Designing a minibinder against a Ranunculaceae glutaredoxin

An exposed phenylalanine sits on a helix of this Ranunculaceae glutaredoxin, flanked by a leucine, a histidine and polar side chains. A 76-residue helical minibinder is modelled against that surface. All structures, and all verdicts on whether a mutation helps, harms or leaves binding alone, come from computation rather than measurement.

Target sequence: MLELYERRCPPGGKNSVIVYKTSGGNKKAIEDFNEIVFKFHLEQIEFTVRDIYEDLRFRNELAKVLGKKDVKAPVVSVKGRLIGGLDEVEKLSYEELAILFHGIPKKYKEESDD

Starting binder: QEEIIKKIKEEFKKLDKEFEKIFENHKDDEYVKKTKENLKEAEEIIIERAKKNPKIAIKILEELRQYFFNSFEALQ

Backbone model:
Amino acid sequence: MLELYERRCPPGGKNSVIVYKTSGGNKKAIEDFNEIVFKFHLEQIEFTVRDIYEDLRFRNELAKVLGKKDVKAPVVSVKGRLIGGLDEVEKLSYEELAILFHGIPKKYKEESDD
Amino acid sequence: QEEIIKKIKEEFKKLDKEFEKIFENHKDDEYVKKTKENLKEAEEIIIERAKKNPKIAIKILEELRQYFFNSFEALQ
Repeated sequence: MLELYERRCPPGGKNSVIVYKTSGGNKKAIEDFNEIVFKFHLEQIEFTVRDIYEDLRFRNELAKVLGKKDVKAPVVSVKGRLIGGLDEVEKLSYEELAILFHGIPKKYKEESDD
Repeated sequence: QEEIIKKIKEEFKKLDKEFEKIFENHKDDEYVKKTKENLKEAEEIIIERAKKNPKIAIKILEELRQYFFNSFEALQ
């Protein structure tokens, strides 16, 4: 499944979920980010937020990940693969998201029955 | 446990009322409509999780509530 996504690994992205946001973005950019992280919180995964408005190093990093000068947030990176924005995330079922997130730590671990 | 499922449903009713109050002047906004639908879907998912692991379902609900309000502060 990861093979369907372009390998474009940002620093620290190999074993993580990174969501790029822009706090200086228009209403749609903020709304799209909120919808993405709502889904990810429902899935209980750990993820990192990188704000391209507050830190231009993240903007330059995202430009390299996308291969473009004109970067737009939000953008999701999973285990070094470029997933995309809300449109790409919404195409994935919860089952497909679980497969995509395999190996990513859960925020709340099930306690052992033993 | 049926008692935990009842509590989850009550918490989502509270969330829905709080959401409607916050956005009472923006009912026709597409993001507001979509968020209402997302809350309904989240309720169904959390209830199904509670049938298997009620402790984790409650933790997800508490986190979701926190992000729910934080997300809307960014839009105000």

Initially, the binder's second and third helices cover target F38 and its neighbors, with the third reaching target K107, Y108 and E110 in a loop. Mutations always refer to the binder. Each variant is built on and compared with the current lead, beginning with the starting design.

1. What does N53D do in a binder loop? It is predicted to be tolerated, ranking about level with the starting design, which remains the lead. Asparagine and aspartate both only graze target E110, so the added negative charge probably lies too far out to matter.

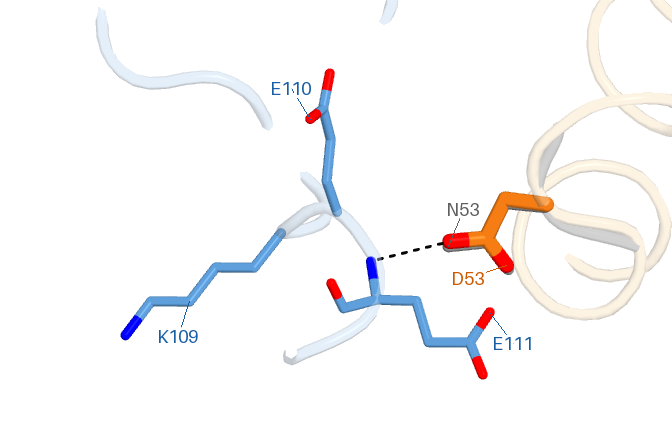
N53D near target K109, E110 and E111, with the old binder laid onto the new pose, the old side chain gray, the new one orange and target residues blue. Here and below, any dashes link polar atoms that lie close in one sampled model; only those that persist from model to model count as bonds in the text.

2. How do I60F, E63D and Y67F fare together on helix 3? The variant ranks far better and becomes the current lead. Binder I60 touched target Q44; phenylalanine adds H41 and Y108. Binder Y67 met only target H41, whereas F67 also lies against N34, V37 and F38. The shorter D63 trades a hydrogen bond to target H41 and a salt bridge to K107 for a hydrogen bond to Y108. Broader aromatic packing plausibly helps, though no mutation is isolated.

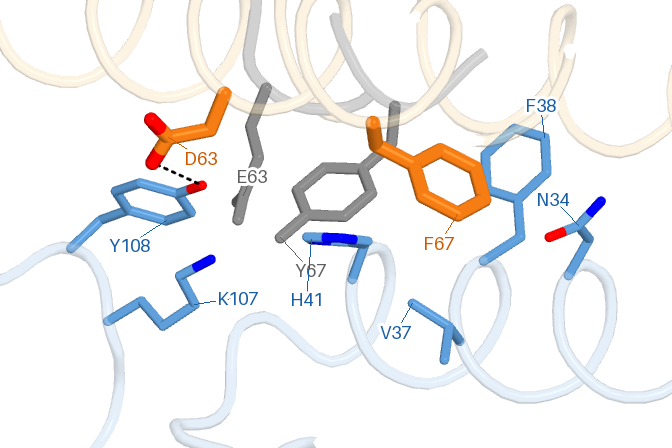
Y67F and E63D with target N34, V37, F38, H41, K107 and Y108.

3. What follows from K34R, R49H and D63R? The combination is predicted to be severely damaging and is dropped. Binder R63 loses the hydrogen bond to target Y108 and brings positive charge near K107, a likely source of repulsion. The salt bridge from binder position 34 moves from target E90 to E35, while binder H49 bonds to target Q44 but no longer to the Y108 backbone.

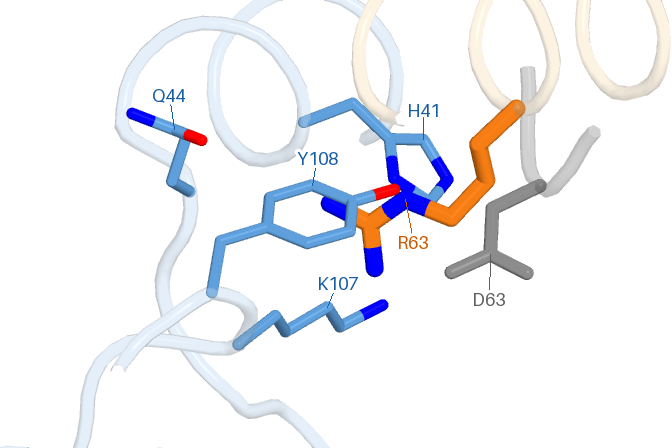
D63R among target H41, Q44, K107 and Y108.

4. Where do N25D, F60L and L75I place the design? It ranks worse, so the lead stands. Binder L60 keeps target Q44 but gives up H41 and Y108, suggesting that leucine cannot span what the ring did. Binder I75 only brushes target I30 and E31, against which leucine rested. Binder position 25 makes no lasting contact either way.

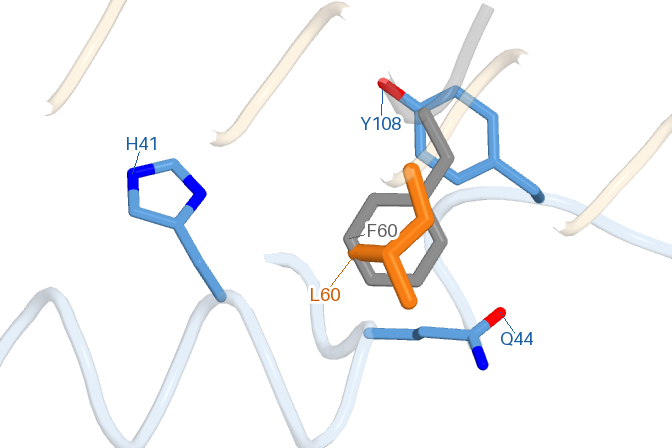
F60L beside target H41, Q44 and Y108.

5. What happens with Y31T, E41W, F67S and A74Q? This variant underperforms heavily in silico, yields no reliable binding arrangement, and is discarded. Binder Y31 lay along target E31, N34 and E35, and binder F67 covered N34, V37, F38 and H41. Small polar replacements probably cannot fill those spaces, although the added bulk at binder positions 41 and 74 may contribute.

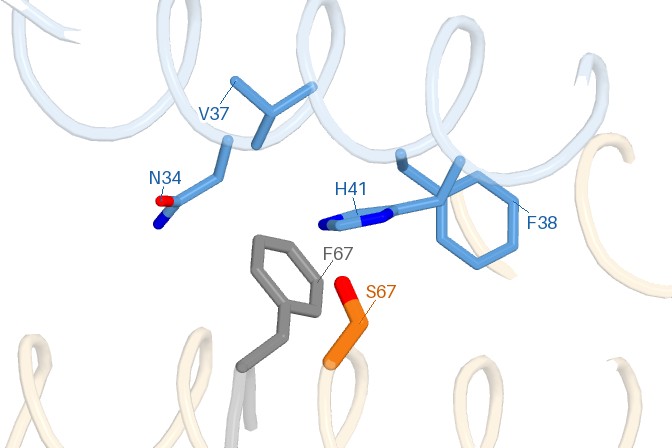
F67S with target N34, V37, F38 and H41.

6. How does the binder respond to K34E, T35S, L39Y and I56F? It ranks far worse, with no dependable placement, and the lead is kept. Reversing the charge of binder K34 would set an acid near target E35 and its former salt-bridge partner, E90. Larger rings also replace binder L39, beside target F38, and binder I56, beside target Y108 and E110. Repulsion and crowding are possible causes, but the new contacts are unknown.

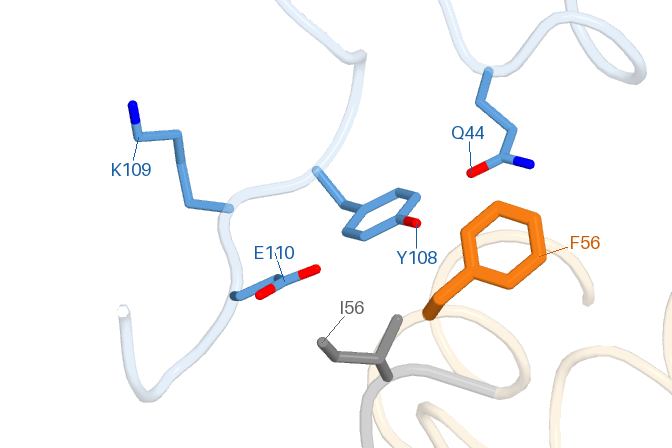
I56F near target Q44, Y108, K109 and E110.

7. What about Y31R, N38M and F68Y? The prediction is strongly damaging, the docking is uncertain, and the variant is set aside. Binder Y31 had hydrogen-bonded to target N34, while binder N38 and F68 both touched target F38. Losing the ring at position 31 or disturbing the fit around the target's phenylalanine could be responsible.

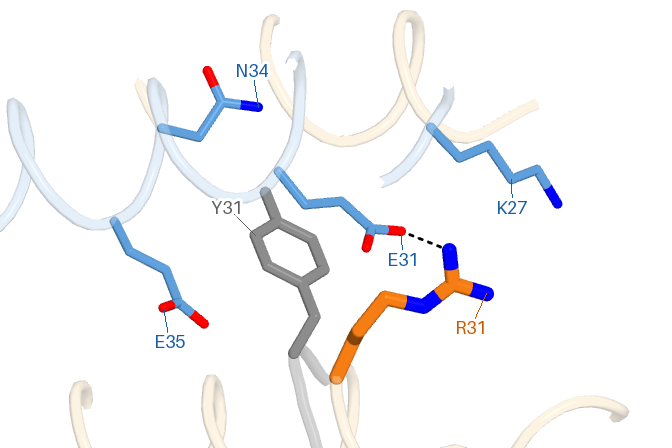
Y31R with target K27, E31, N34 and E35.

8. What is the effect of R49Q on helix 2? It is predicted to be advantageous and is carried forward. Arginine hydrogen-bonded to target Q44 and the Y108 backbone; glutamine bonds to target E110 instead. A shorter, neutral side chain may suit this edge near the target's lysines, but the contacts alone do not explain the gain.

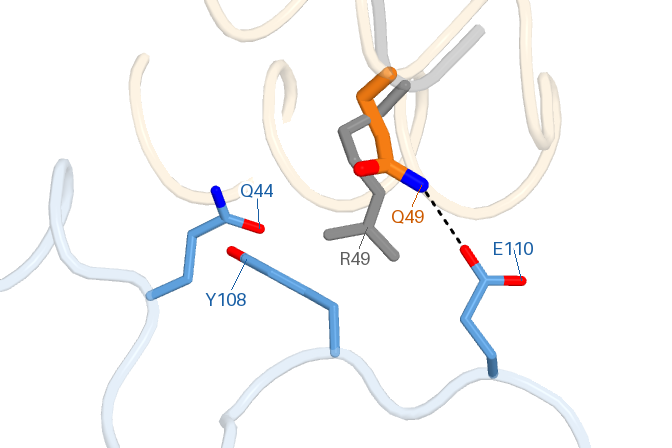
R49Q beside target Q44, Y108 and E110.

9. How do N38D, E41N and S71L compare with the current lead? They rank far worse and are not retained. Binder N38 now hydrogen-bonds to target E35; aspartate replaces that bond with a like-charge encounter, which a new salt bridge to target K39 may not offset. Binder N41 largely withdraws from target L42, and binder L71 touches target N34 as serine did.

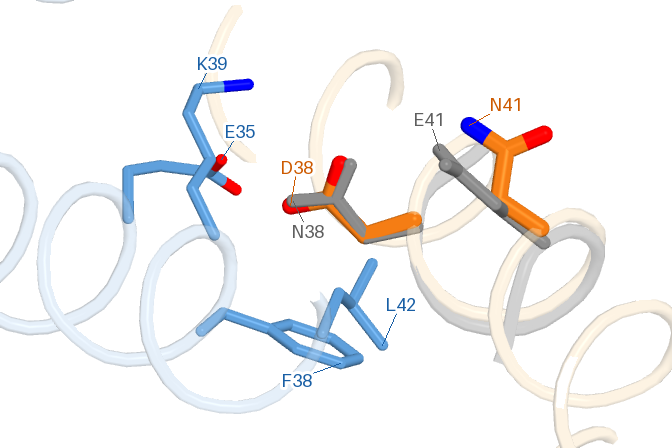
N38D and E41N with target E35, F38, K39 and L42.

10. What comes of N38I, F68M and A74I? In silico the variant falls far below the lead, which stays. Binder I38 contacts target F38, K39 and L42, but its side chain cannot hydrogen-bond to E35. Binder M68 still meets target F38, and binder I74 settles against target I30. The lost hydrogen bond may outweigh the extra nonpolar contact, though the mutations are not separated.

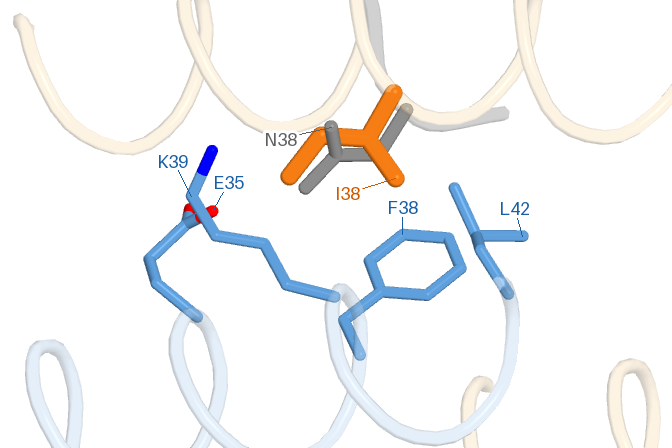
N38I among target E35, F38, K39 and L42.

11. Does K21R on helix 1 change anything? It is predicted to be neutral, and the lead is unchanged. Neither side chain engages the target steadily, and the positive charge is preserved, which probably explains the tolerance.

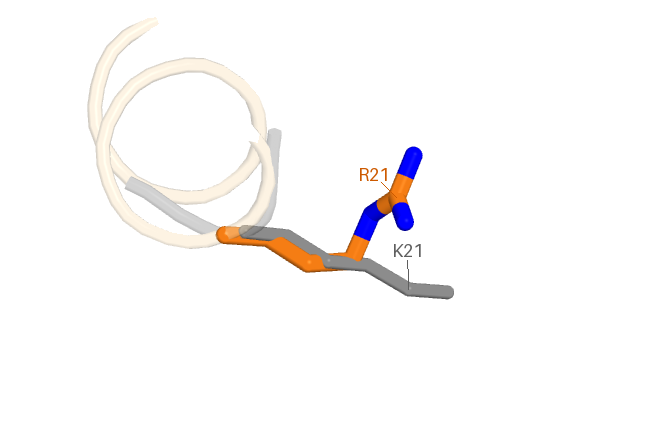
K21R, with no target residue near enough to be drawn.

12. How do I45V, N53S, K59F and F67H turn out? The variant ranks far worse, cannot be positioned with confidence, and is rejected. Binder I45 had touched target L42, and binder K59 target Y108. Histidine keeps a ring at binder position 67, but a smaller, more polar one that may suit target V37 and F38 poorly. The other mutations could share the blame.

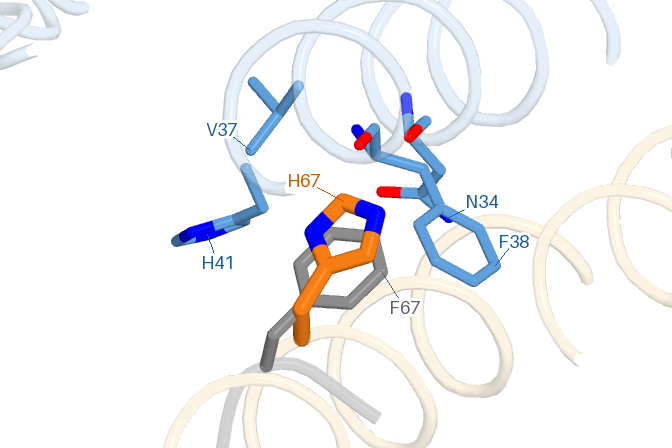
F67H by target N34, V37, F38 and H41, with the variant laid onto the earlier design's pose.

13. What results from Y31F, S71K and A74R? They are predicted to be very damaging, leaving the lead in place. The binder shifts, and none of these positions stays in contact. Previously, binder Y31 lay on target E31, N34 and E35, binder S71 touched target N34, and binder A74 skimmed target I30. Long cationic side chains may not fit there, and the tyrosine hydroxyl may also be missed.

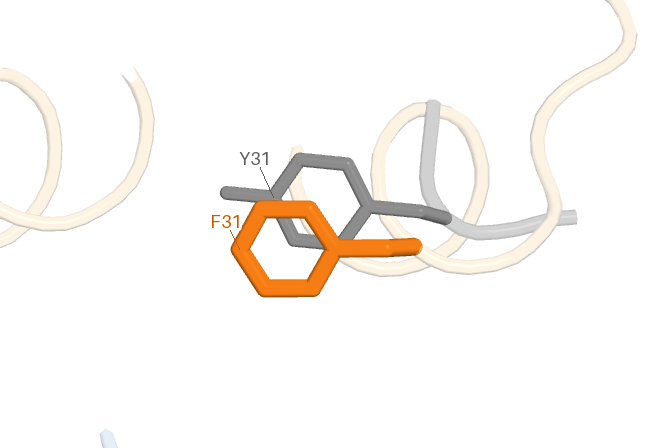
Y31F, with the old binder laid onto the new pose and no target residue close enough to show.

14. What does A42W do opposite the target's phenylalanine? It underperforms by a wide margin in silico and is not kept. Tryptophan retains alanine's contact with target F38 and adds target L42, but binder N38 loses both its hydrogen bond to target E35 and its contact with F38. The bulky ring appears to disrupt the neighboring fit.

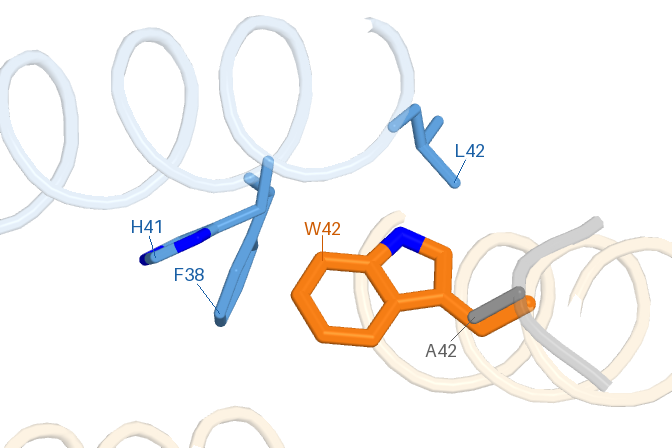
A42W against target F38, H41 and L42.

15. How do D29E, I45F, N53Y and F60I rank? They rank far worse, so the lead holds. Binder I60 reaches only target Q44, giving up H41 and Y108 as leucine did, which again suggests the ring matters. Binder E29 forms a salt bridge with target K27 but approaches the acidic E31. Binder F45 stays on target L42, and binder Y53 gains fuller contact with target E110.

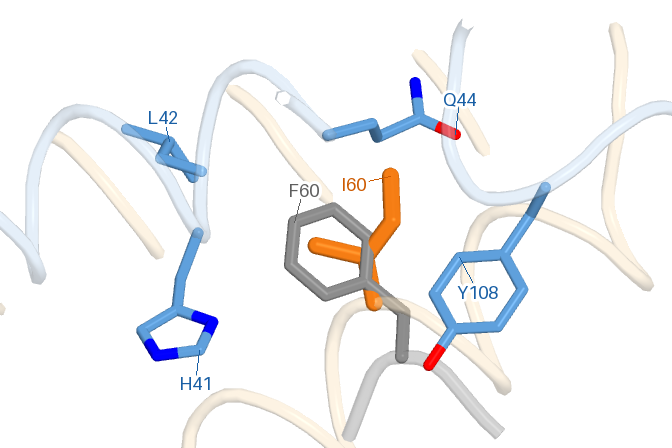
F60I with target H41, L42, Q44 and Y108.

16. What do K7L, N25D, A42L and L64M bring? The variant outperforms the lead in silico and replaces it. Binder L42 rests on target F38 and, unlike tryptophan, leaves binder N38 bonded to target E35. Binder M64 keeps target F38 and adds H41, while binder positions 7 and 25 remain off the interface. A snugger nonpolar fit is plausible, but no mutation can be credited individually.

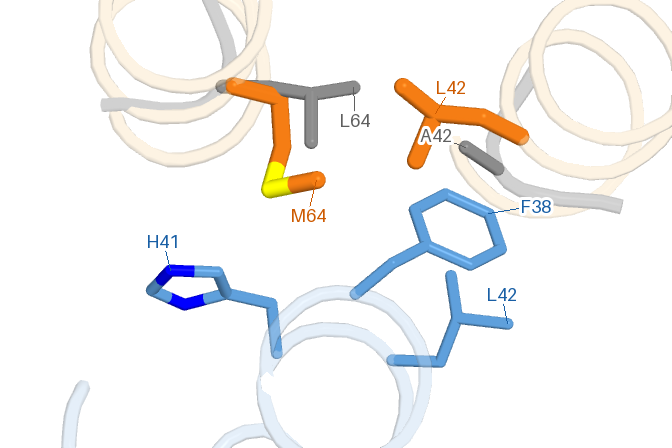
L64M and A42L around target F38, H41 and L42.

This last variant is the best overall, ranking far better than the start with a confidently predicted interface. It carries K7L, N25D, A42L, R49Q, I60F, E63D, L64M and Y67F.

Final binder: QEEIIKLIKEEFKKLDKEFEKIFEDHKDDEYVKKTKENLKELEEIIIEQAKKNPKIAIKFLEDMRQFFFNSFEALQ

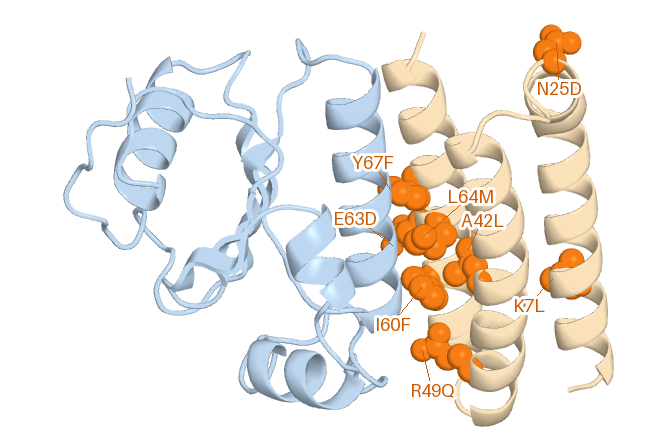
The final complex, with the target pale blue, the binder pale orange and side chains that differ from the start as orange spheres.

The predictions favor a nonpolar cover over target F38 and H41, supplied by binder L42, M64, F67 and F68, with binder F60 extending to target L42, Q44 and Y108. Phenylalanine appears best among the residues tried at binder positions 60 and 67, while position 42 accommodates leucine but not tryptophan.

Around that core, the predictions favor matched polar partners: binder Y31 with target N34, binder K34 with target E90, binder N38 with target E35, binder Q49 near target Q44 and E110, and binder D63 with target K107 and Y108. They argue against acids facing target E35, a positive charge facing target K107, and large residues at binder positions 71 and 74, although those cautions all rest on variants with several mutations.